The target was a DUF971 domain-containing protein from Endozoicomonadaceae.

Target sequence: MNRRIPTALNVHKISKELSLQYSSDESYKLKAEYLRVLSPSAEVRGHGNPVLQIGKLNIGIIEVEVIGCYAIQISFDDGHDSGIYSWDYLYDLCLNHDTHWDNYIQKIHEAGASRDPAISTVRFL

Starting minibinder: SIEEEAERADSATIVKPLDPRGISRAEAERRVRRIRERFGARFRIRGVLLPVEGEPRLLVIMTPLN

Folding the sequences together gives this model.
Amino acid sequence: MNRRIPTALNVHKISKELSLQYSSDESYKLKAEYLRVLSPSAEVRGHGNPVLQIGKLNIGIIEVEVIGCYAIQISFDDGHDSGIYSWDYLYDLCLNHDTHWDNYIQKIHEAGASRDPAISTVRFL
Amino acid sequence: SIEEEAERADSATIVKPLDPRGISRAEAERRVRRIRERFGARFRIRGVLLPVEGEPRLLVIMTPLN
């Protein structure tokens, strides 16, 4: 199996993105919000019952750390740092960005939620 | 801008082809040193040599120091 591992990661604090370079012809920019709402942490995954992440429109990245030889940990400016992004997961997030993002946006709309942290939406269930 | 130059540095790092058998530690250290010389005043530059199944690969991570 040919694992895709980036050759460069660049944290963009102003535009709130992570740039990933894989080859001369293959690079991606992923919004911090996208990475945050799709964090593979137990908090977000909900042990099979994913927890919809709301209010993350303006999230930023503080730092990226390599974990062993298989993943990165991303620290976000809301204090979330428990997501461990494997190389395979990162590449899936790059390749399938539009599918993942459209699915998230649909869930936001179906829940009557907002990406805007300034809009408090009361959840009665 | 400095951010644009960092993006070009990312591209230059990737454009430089890796040996099919991987990159030596000495070559990895030299590449990281060159990037630090150019960007180290404004970015934390970290090089990680990843042992990917008999083919060491260099990962460079750039984070603004601000």
């Amino acid at each position: 199996m040919n694992r895709r591992i980036p050759t460069a990661l660049n944290v963009h604090k102003i535009s709130k993105e992570l740039s990933l370079q894989y080859s001369s012809d293959e690079s991606y920019k992923l919004k911090a919000e996208y990475l945050r709402v799709l964090s593979p942490s137990a908090e977000v995954r909900g042990h099979g019952n994913p927890v919809l992440q709301i209010g993350k429109l303006n999230i930023g990245i503080i730092e990226v750390e390599v974990i062993g030889c298989y993943a990165i940990q991303i620290s976000f400016d809301d204090g979330h740092d428990s997501g461990i992004y494997s190389w395979d997961y990162l590449y899936d997030l790059c390749l399938n960005h539009d599918t993942h993002w459209d699915n998230y946006i649909q869930k936001i709309h179906e829940a009557g939620a907002s990406r805007d942290p300034a809009i408090s939406t009361v959840r009665f269930l | 801008s400095i951010e644009e130059e960092a993006e070009r540095a990312d591209s230059a790092t990737i454009v430089k082809p890796l040996d099919p058998r991987g990159i030596s530690r000495a070559e990895a250290e030299r590449r990281v040193r060159r990037i630090r010389e150019r960007f180290g005043a404004r970015f934390r530059i970290r090089g990680v040599l990843l042992p990917v199944e008999g083919e060491p690969r260099l990962l460079v991570i750039m984070t603004p120091l601000n």

All structures and effects on binding described here were computed rather than measured, and they may be mistaken.

## Mutant 1: Pro51

The first mutant had isoleucine in place of Pro51, which sat on the binder's first strand against the target's Cys69. Given this mutation, the binder was predicted to bind far worse. No reliable pose emerged, so I can only suggest that the rigid proline ring held the strand in a shape the interface needed. The starting sequence remained the working design.

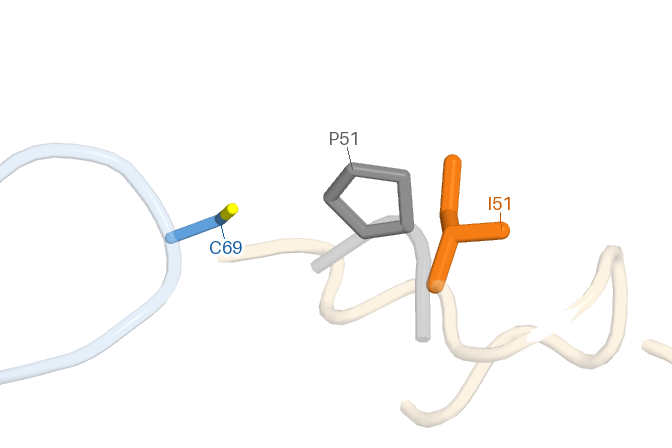
Isoleucine (orange) in place of Pro51 (gray), laid onto the earlier pose beside target Cys69 (blue). Only one of the repeated predictions is pictured each time, with dashes for its possible hydrogen bonds; the text counts only contacts that most of the models share.

## Mutant 2: Pro64

Next came glutamate in place of Pro64, a second-strand residue that touched target Val11 and Lys13 and hydrogen-bonded to the latter through its backbone. Where this mutation was made, the computed affinity climbed.

Glu64 formed a backbone hydrogen bond with target Val11, lay against His12 and Ile14, and bonded to the backbone of Lys13 and Ile14. Elsewhere, the binder's own Ile14 lost contact with target Gln21. Proline has no amide hydrogen, so replacing it probably extended the pairing between binder and target strands, while the carboxylate suited the backbone NH groups of the target's loop. This became the working design.

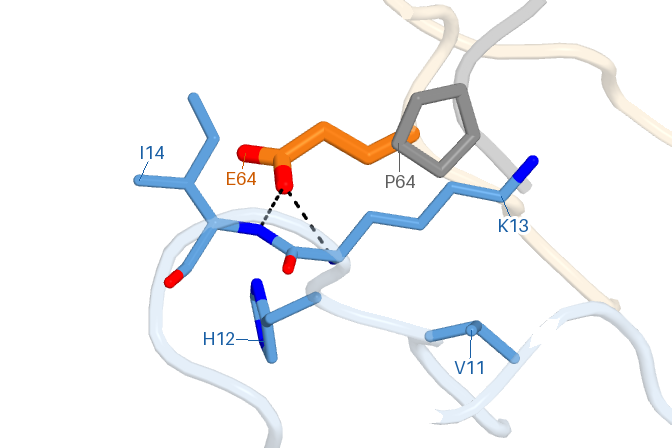
Glutamate in place of Pro64, with target Val11, His12, Lys13 and Ile14.

## Mutant 3: Leu59 and Glu64

This mutant combined alanine in place of Leu59 with isoleucine in place of Glu64. On the second strand, the leucine had nestled among target Pro6, Thr7, Ala8, Leu9 and Trp87, while the glutamate held the target's Lys13 loop. Introducing both brought a steep decline in predicted binding, and the complex could not be modelled with confidence. Lost hydrophobic packing, lost hydrogen bonds or both could explain it. Neither mutation was kept.

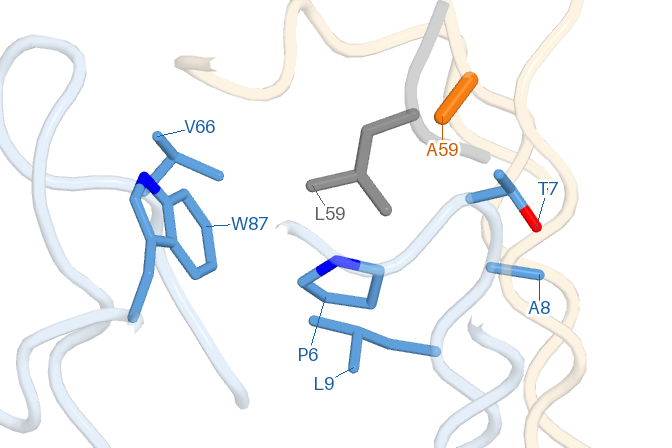
Alanine in place of Leu59, laid onto the earlier pose near target Pro6, Leu9, Val66 and Trp87.

## Mutant 4: Lys16

Serine went in place of Lys16, a binder loop residue that touched target Gln21 and hydrogen-bonded to the backbone of Ser24. With serine there, the binder was expected to bind much as before. The shorter side chain only grazed target Ser24, suggesting that the lysine's contacts had been worth little. The working design kept its lysine.

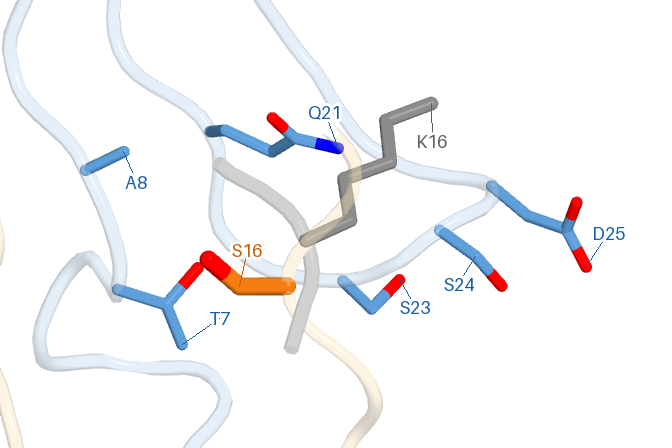
Serine in place of Lys16, with target residues including Gln21 and Ser24.

## Mutant 5: Val15 and Glu64

Asparagine in place of Val15, a loop residue resting on target Ala8, came with tryptophan in place of Glu64, the partner of the target's Lys13 loop. Where both were made, modelled affinity fell sharply.

Asn15 merely brushed target Ser24. Trp64 kept the backbone bond to target Val11 and leaned on Lys13, but the hydrogen bonds to the loop were gone. That loss was a plausible cause, although the two mutations could not be separated. Both were dropped.

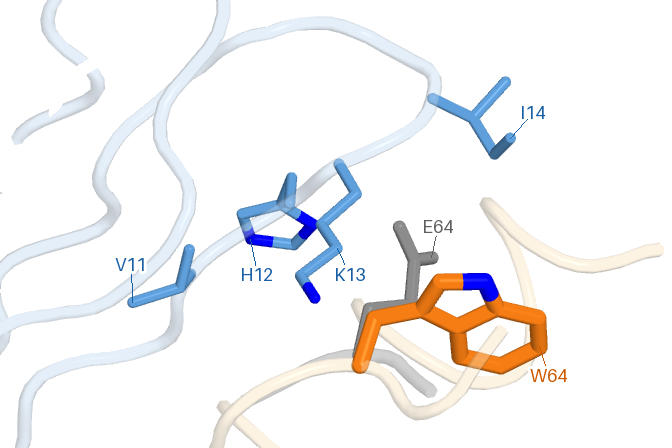
Tryptophan in place of Glu64, beside target Val11 through Ile14.

## Mutant 6: Leu59

Here the only mutation was serine in place of Leu59, which had contacted target Pro6 through Leu9 and Trp87. Introducing it gave a large decline in predicted binding. Ser59 hydrogen-bonded to the backbone of target Pro6 but made none of the leucine's packing contacts. One polar bond was apparently a poor trade for covering a hydrophobic patch, and leucine stayed.

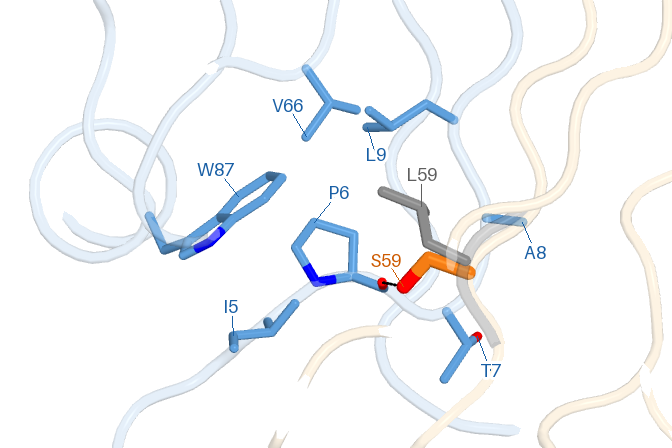
Serine in place of Leu59, with target Ile5 through Leu9, Val66 and Trp87.

## Mutant 7: Glu53 and Val60

This mutant had isoleucine in place of Glu53, a loop residue with no lasting target contact, and alanine in place of Val60, whose backbone paired with target Thr7 and Leu9. Given these, the binder was predicted to bind far worse, and no trustworthy pose was found. Alanine favors strands less than valine does and may have loosened the pairing, but the loop mutation could also have been responsible. The working design was unchanged.

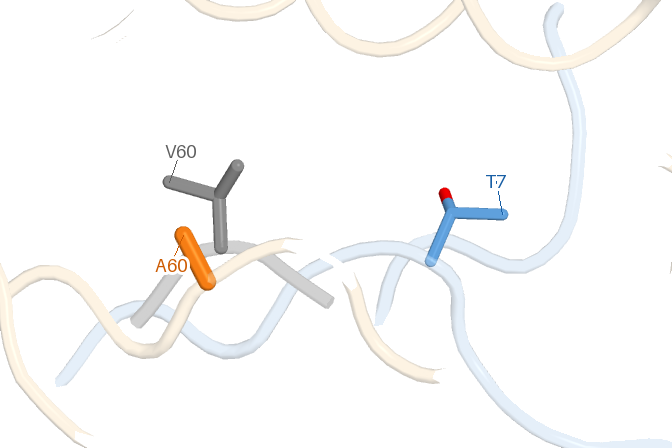
Alanine in place of Val60, next to target Thr7.

## Mutant 8: Val15

Aspartate was tried in place of Val15, the loop residue on target Ala8. Where this was done, computed affinity was essentially preserved.

Asp15 had no stable target contact, and the pose shifted. Binder Ile2 reached target Ile14 and binder Asp10 hydrogen-bonded to target Asn10 and His12, while binder Ile61 left target Leu9. Either the valine mattered little or the gains offset the losses. The mutation was not carried forward.

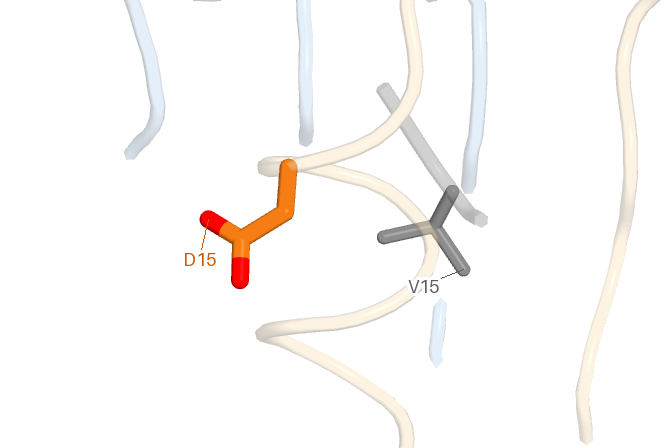
Aspartate in place of Val15, with the old binder laid onto the new pose and no target residue near enough to draw.

## Mutant 9: Arg46 and Glu64

Valine in place of Arg46 accompanied leucine in place of Glu64. From the first strand, the arginine had formed a salt bridge with target Glu65 and a hydrogen bond to the backbone of target Val64; the glutamate had bonded to the target's Lys13 loop. Introducing the pair produced a large drop in predicted binding, with no dependable pose. Neither hydrocarbon side chain could replace those polar interactions, so either may have contributed. Both were discarded.

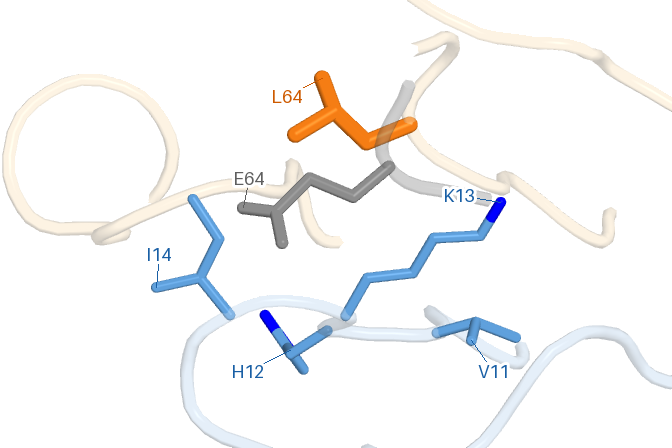
Leucine in place of Glu64, with target Val11 through Ile14.

## Mutant 10: Leu59 and Glu64

This time threonine went in place of Leu59, on the patch around target Leu9 and Trp87, and tyrosine in place of Glu64, at the target's Lys13 loop. With both, the binder was expected to bind much more weakly.

Thr59 bonded to the backbone of target Pro6 and touched Thr7, but missed Leu9 and Trp87. Tyr64 only skimmed target Val11, Lys13 and Ile14, and binder Met62 lost its packing on target Asn10. Binder Glu7, Arg44 and Arg57 gained contacts with target His12, Glu65 and Thr7, respectively, which evidently did not compensate. The working design stood.

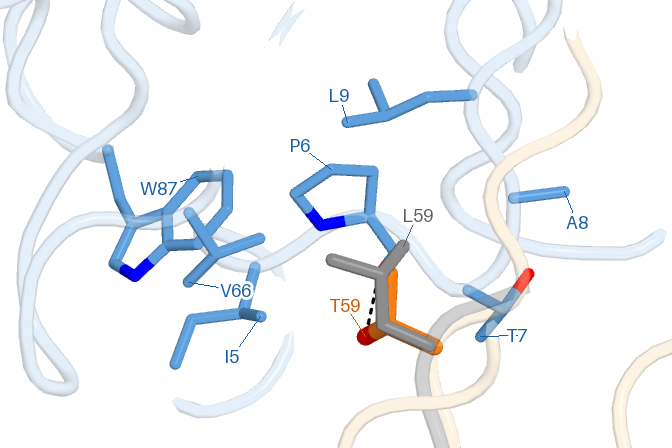
Threonine in place of Leu59, among target residues including Pro6, Thr7, Leu9 and Trp87.

## Mutant 11: Val60

Isoleucine went in place of Val60, the second-strand residue paired with target Thr7 and Leu9. Introducing it brought no real shift in predicted binding. The backbone bonds survived, Ile60 touched target Ala8 and binder Pro20 met target Thr7, while binder Ile61 lost target Leu9. Either beta-branched residue seemed able to support the strand, and valine was retained.

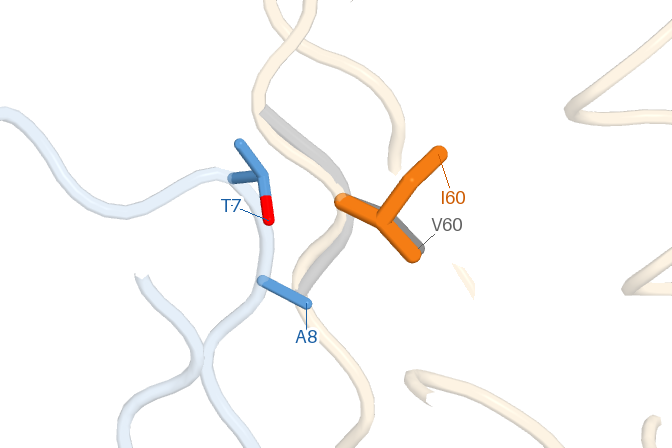
Isoleucine in place of Val60, beside target Thr7 and Ala8.

## Mutant 12: Glu64

Tyrosine in place of Glu64 was now tested alone, removing the carboxylate that had bonded to the backbone of target Lys13 and Ile14. Where this single mutation was made, modelled affinity dropped steeply. Tyr64 still paired with target Val11 and rested on Ile14, but made neither hydrogen bond to the loop. Strand pairing and an aromatic contact were apparently no substitute for those bonds, so glutamate stayed.

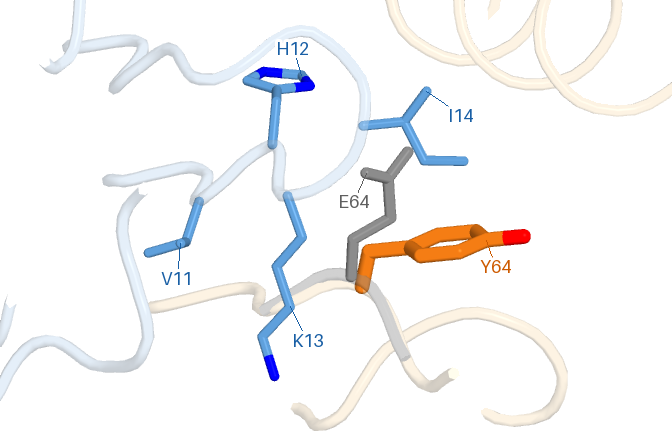
Tyrosine in place of Glu64, with target Val11, His12, Lys13 and Ile14.

## Mutant 13: Leu18 and Arg57

This mutant carried asparagine in place of Leu18, in a loop, and tyrosine in place of Arg57, on the second strand. Neither original residue had touched the target consistently. Given both mutations, the binder was predicted to bind better.

Tyr57 lay against target Ile5 and Pro6 and hydrogen-bonded to their backbone, whereas Asn18 made no steady contact. Binder Pro20 and Ile61 also gained packing on target Thr7 and Val64, respectively. Tyrosine offers a ring for nonpolar side chains and a hydroxyl for exposed backbone, making it the likelier contributor, though it was never tested alone. Both mutations entered the working design.

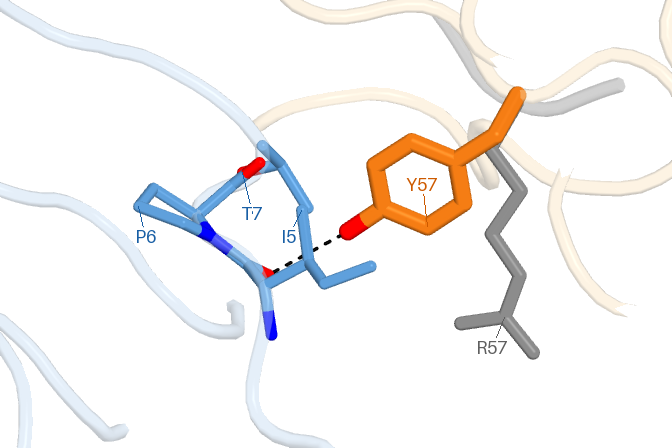
Tyrosine in place of Arg57, with target Ile5, Pro6 and Thr7.

## Mutant 14: Asp10 and Asn66

Lysine went in place of Asp10, a first-helix residue then without a steady target contact, and glutamine in place of the terminal Asn66, which grazed target Lys13. Where these were made, computed affinity held about level. Lys10 found no partner, and Gln66 settled against target Lys13, a contact perhaps too peripheral to matter. Neither was adopted.

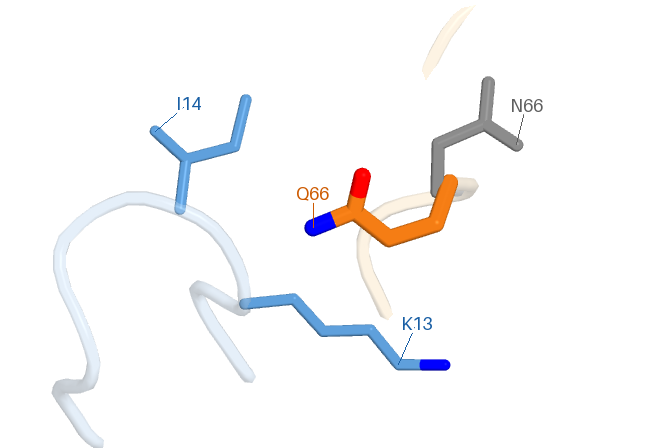
Glutamine in place of Asn66, near target Lys13 and Ile14.

## Mutant 15: Leu50 and Glu64

Tryptophan in place of Leu50, a first-strand residue touching target Trp87, was paired with phenylalanine in place of Glu64 at the target's Lys13 loop. Introducing them led to a severe decline in predicted binding, and the binder could not be placed reliably. Phenylalanine cannot make the glutamate's side-chain hydrogen bonds, which might have been cause enough; whether Trp50 also crowded the interface was unresolved. Both were left behind.

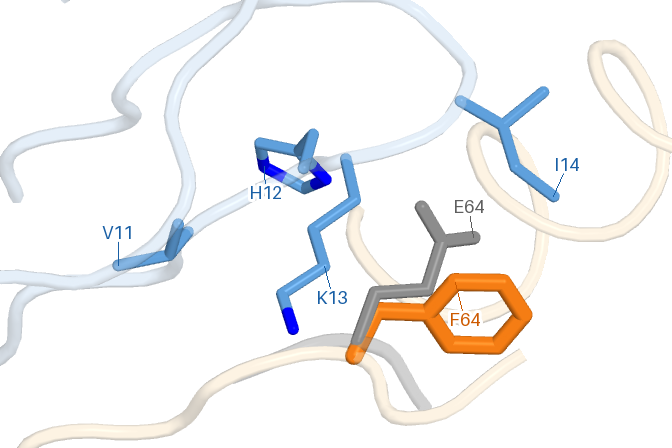
Phenylalanine in place of Glu64, alongside target Val11 through Ile14.

## Mutant 16: Pro17 and Glu37

Phenylalanine went in place of Pro17, in a loop, and arginine in place of Glu37, on the second helix. Neither position had held a steady target contact. With these mutations, the binder was expected to bind far worse. The pose shifted, yet neither new residue engaged the target, so the contacts did not explain the result. The pair was not kept.

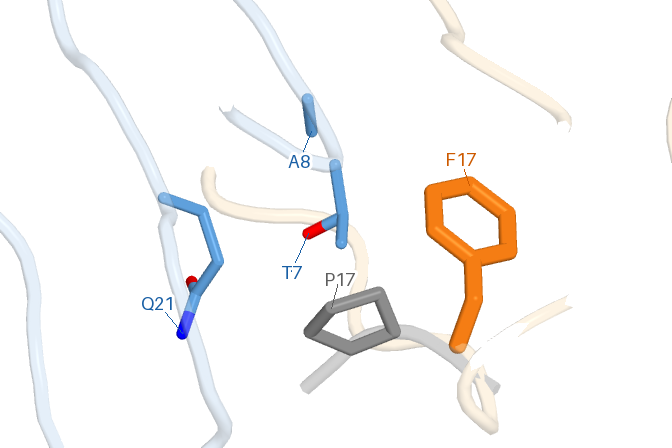
Phenylalanine in place of Pro17, with target Thr7, Ala8 and Gln21.

## What the predictions favored

The best design was mutant 13, with asparagine in place of Leu18, tyrosine in place of Arg57 and glutamate in place of Pro64. It was predicted to bind far better than the start, with a confidently modelled interface.

Final sequence: SIEEEAERADSATIVKPNDPRGISRAEAERRVRRIRERFGARFRIRGVLLPVEGEPYLLVIMTELN

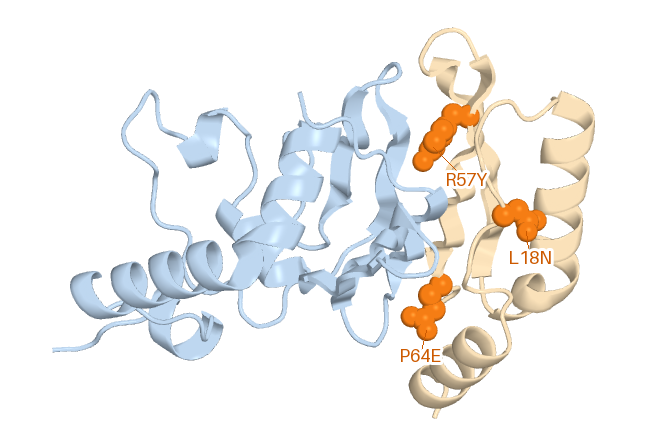
The final complex, with the target pale blue, the binder pale orange and side chains that differ from the start as orange spheres.

The predictions favored a binder strand running along the target's, with the backbone of binder positions 60, 62 and 64 bonded to target Thr7, Leu9 and Val11. Valine and isoleucine served about equally at 60. Toward one end, they favored a hydrophobic leucine at 59 against target Leu9 and Trp87, and probably tyrosine at 57 against target Ile5 and Pro6. At the other, they favored glutamate at 64, bonding to the backbone of target Lys13 and Ile14.

On the binder's first strand, Arg44 and Arg46 met the target's acidic Glu63 and Glu65, while nonpolar Val48, Leu50, Pro51 and Val52 covered target Val66, Trp87, Cys69 and Ile5. Of these binder residues, only Pro51 was tested alone.

The clearest things to avoid were serine at 59, tyrosine at 64 and isoleucine at 51. Other small residues at 59, and other hydrophobic or aromatic ones at 64, also fared badly in the predictions, though always alongside a second mutation. Loop positions 15 and 16 each tolerated a polar replacement, but residues without target contacts were not automatically safe to change.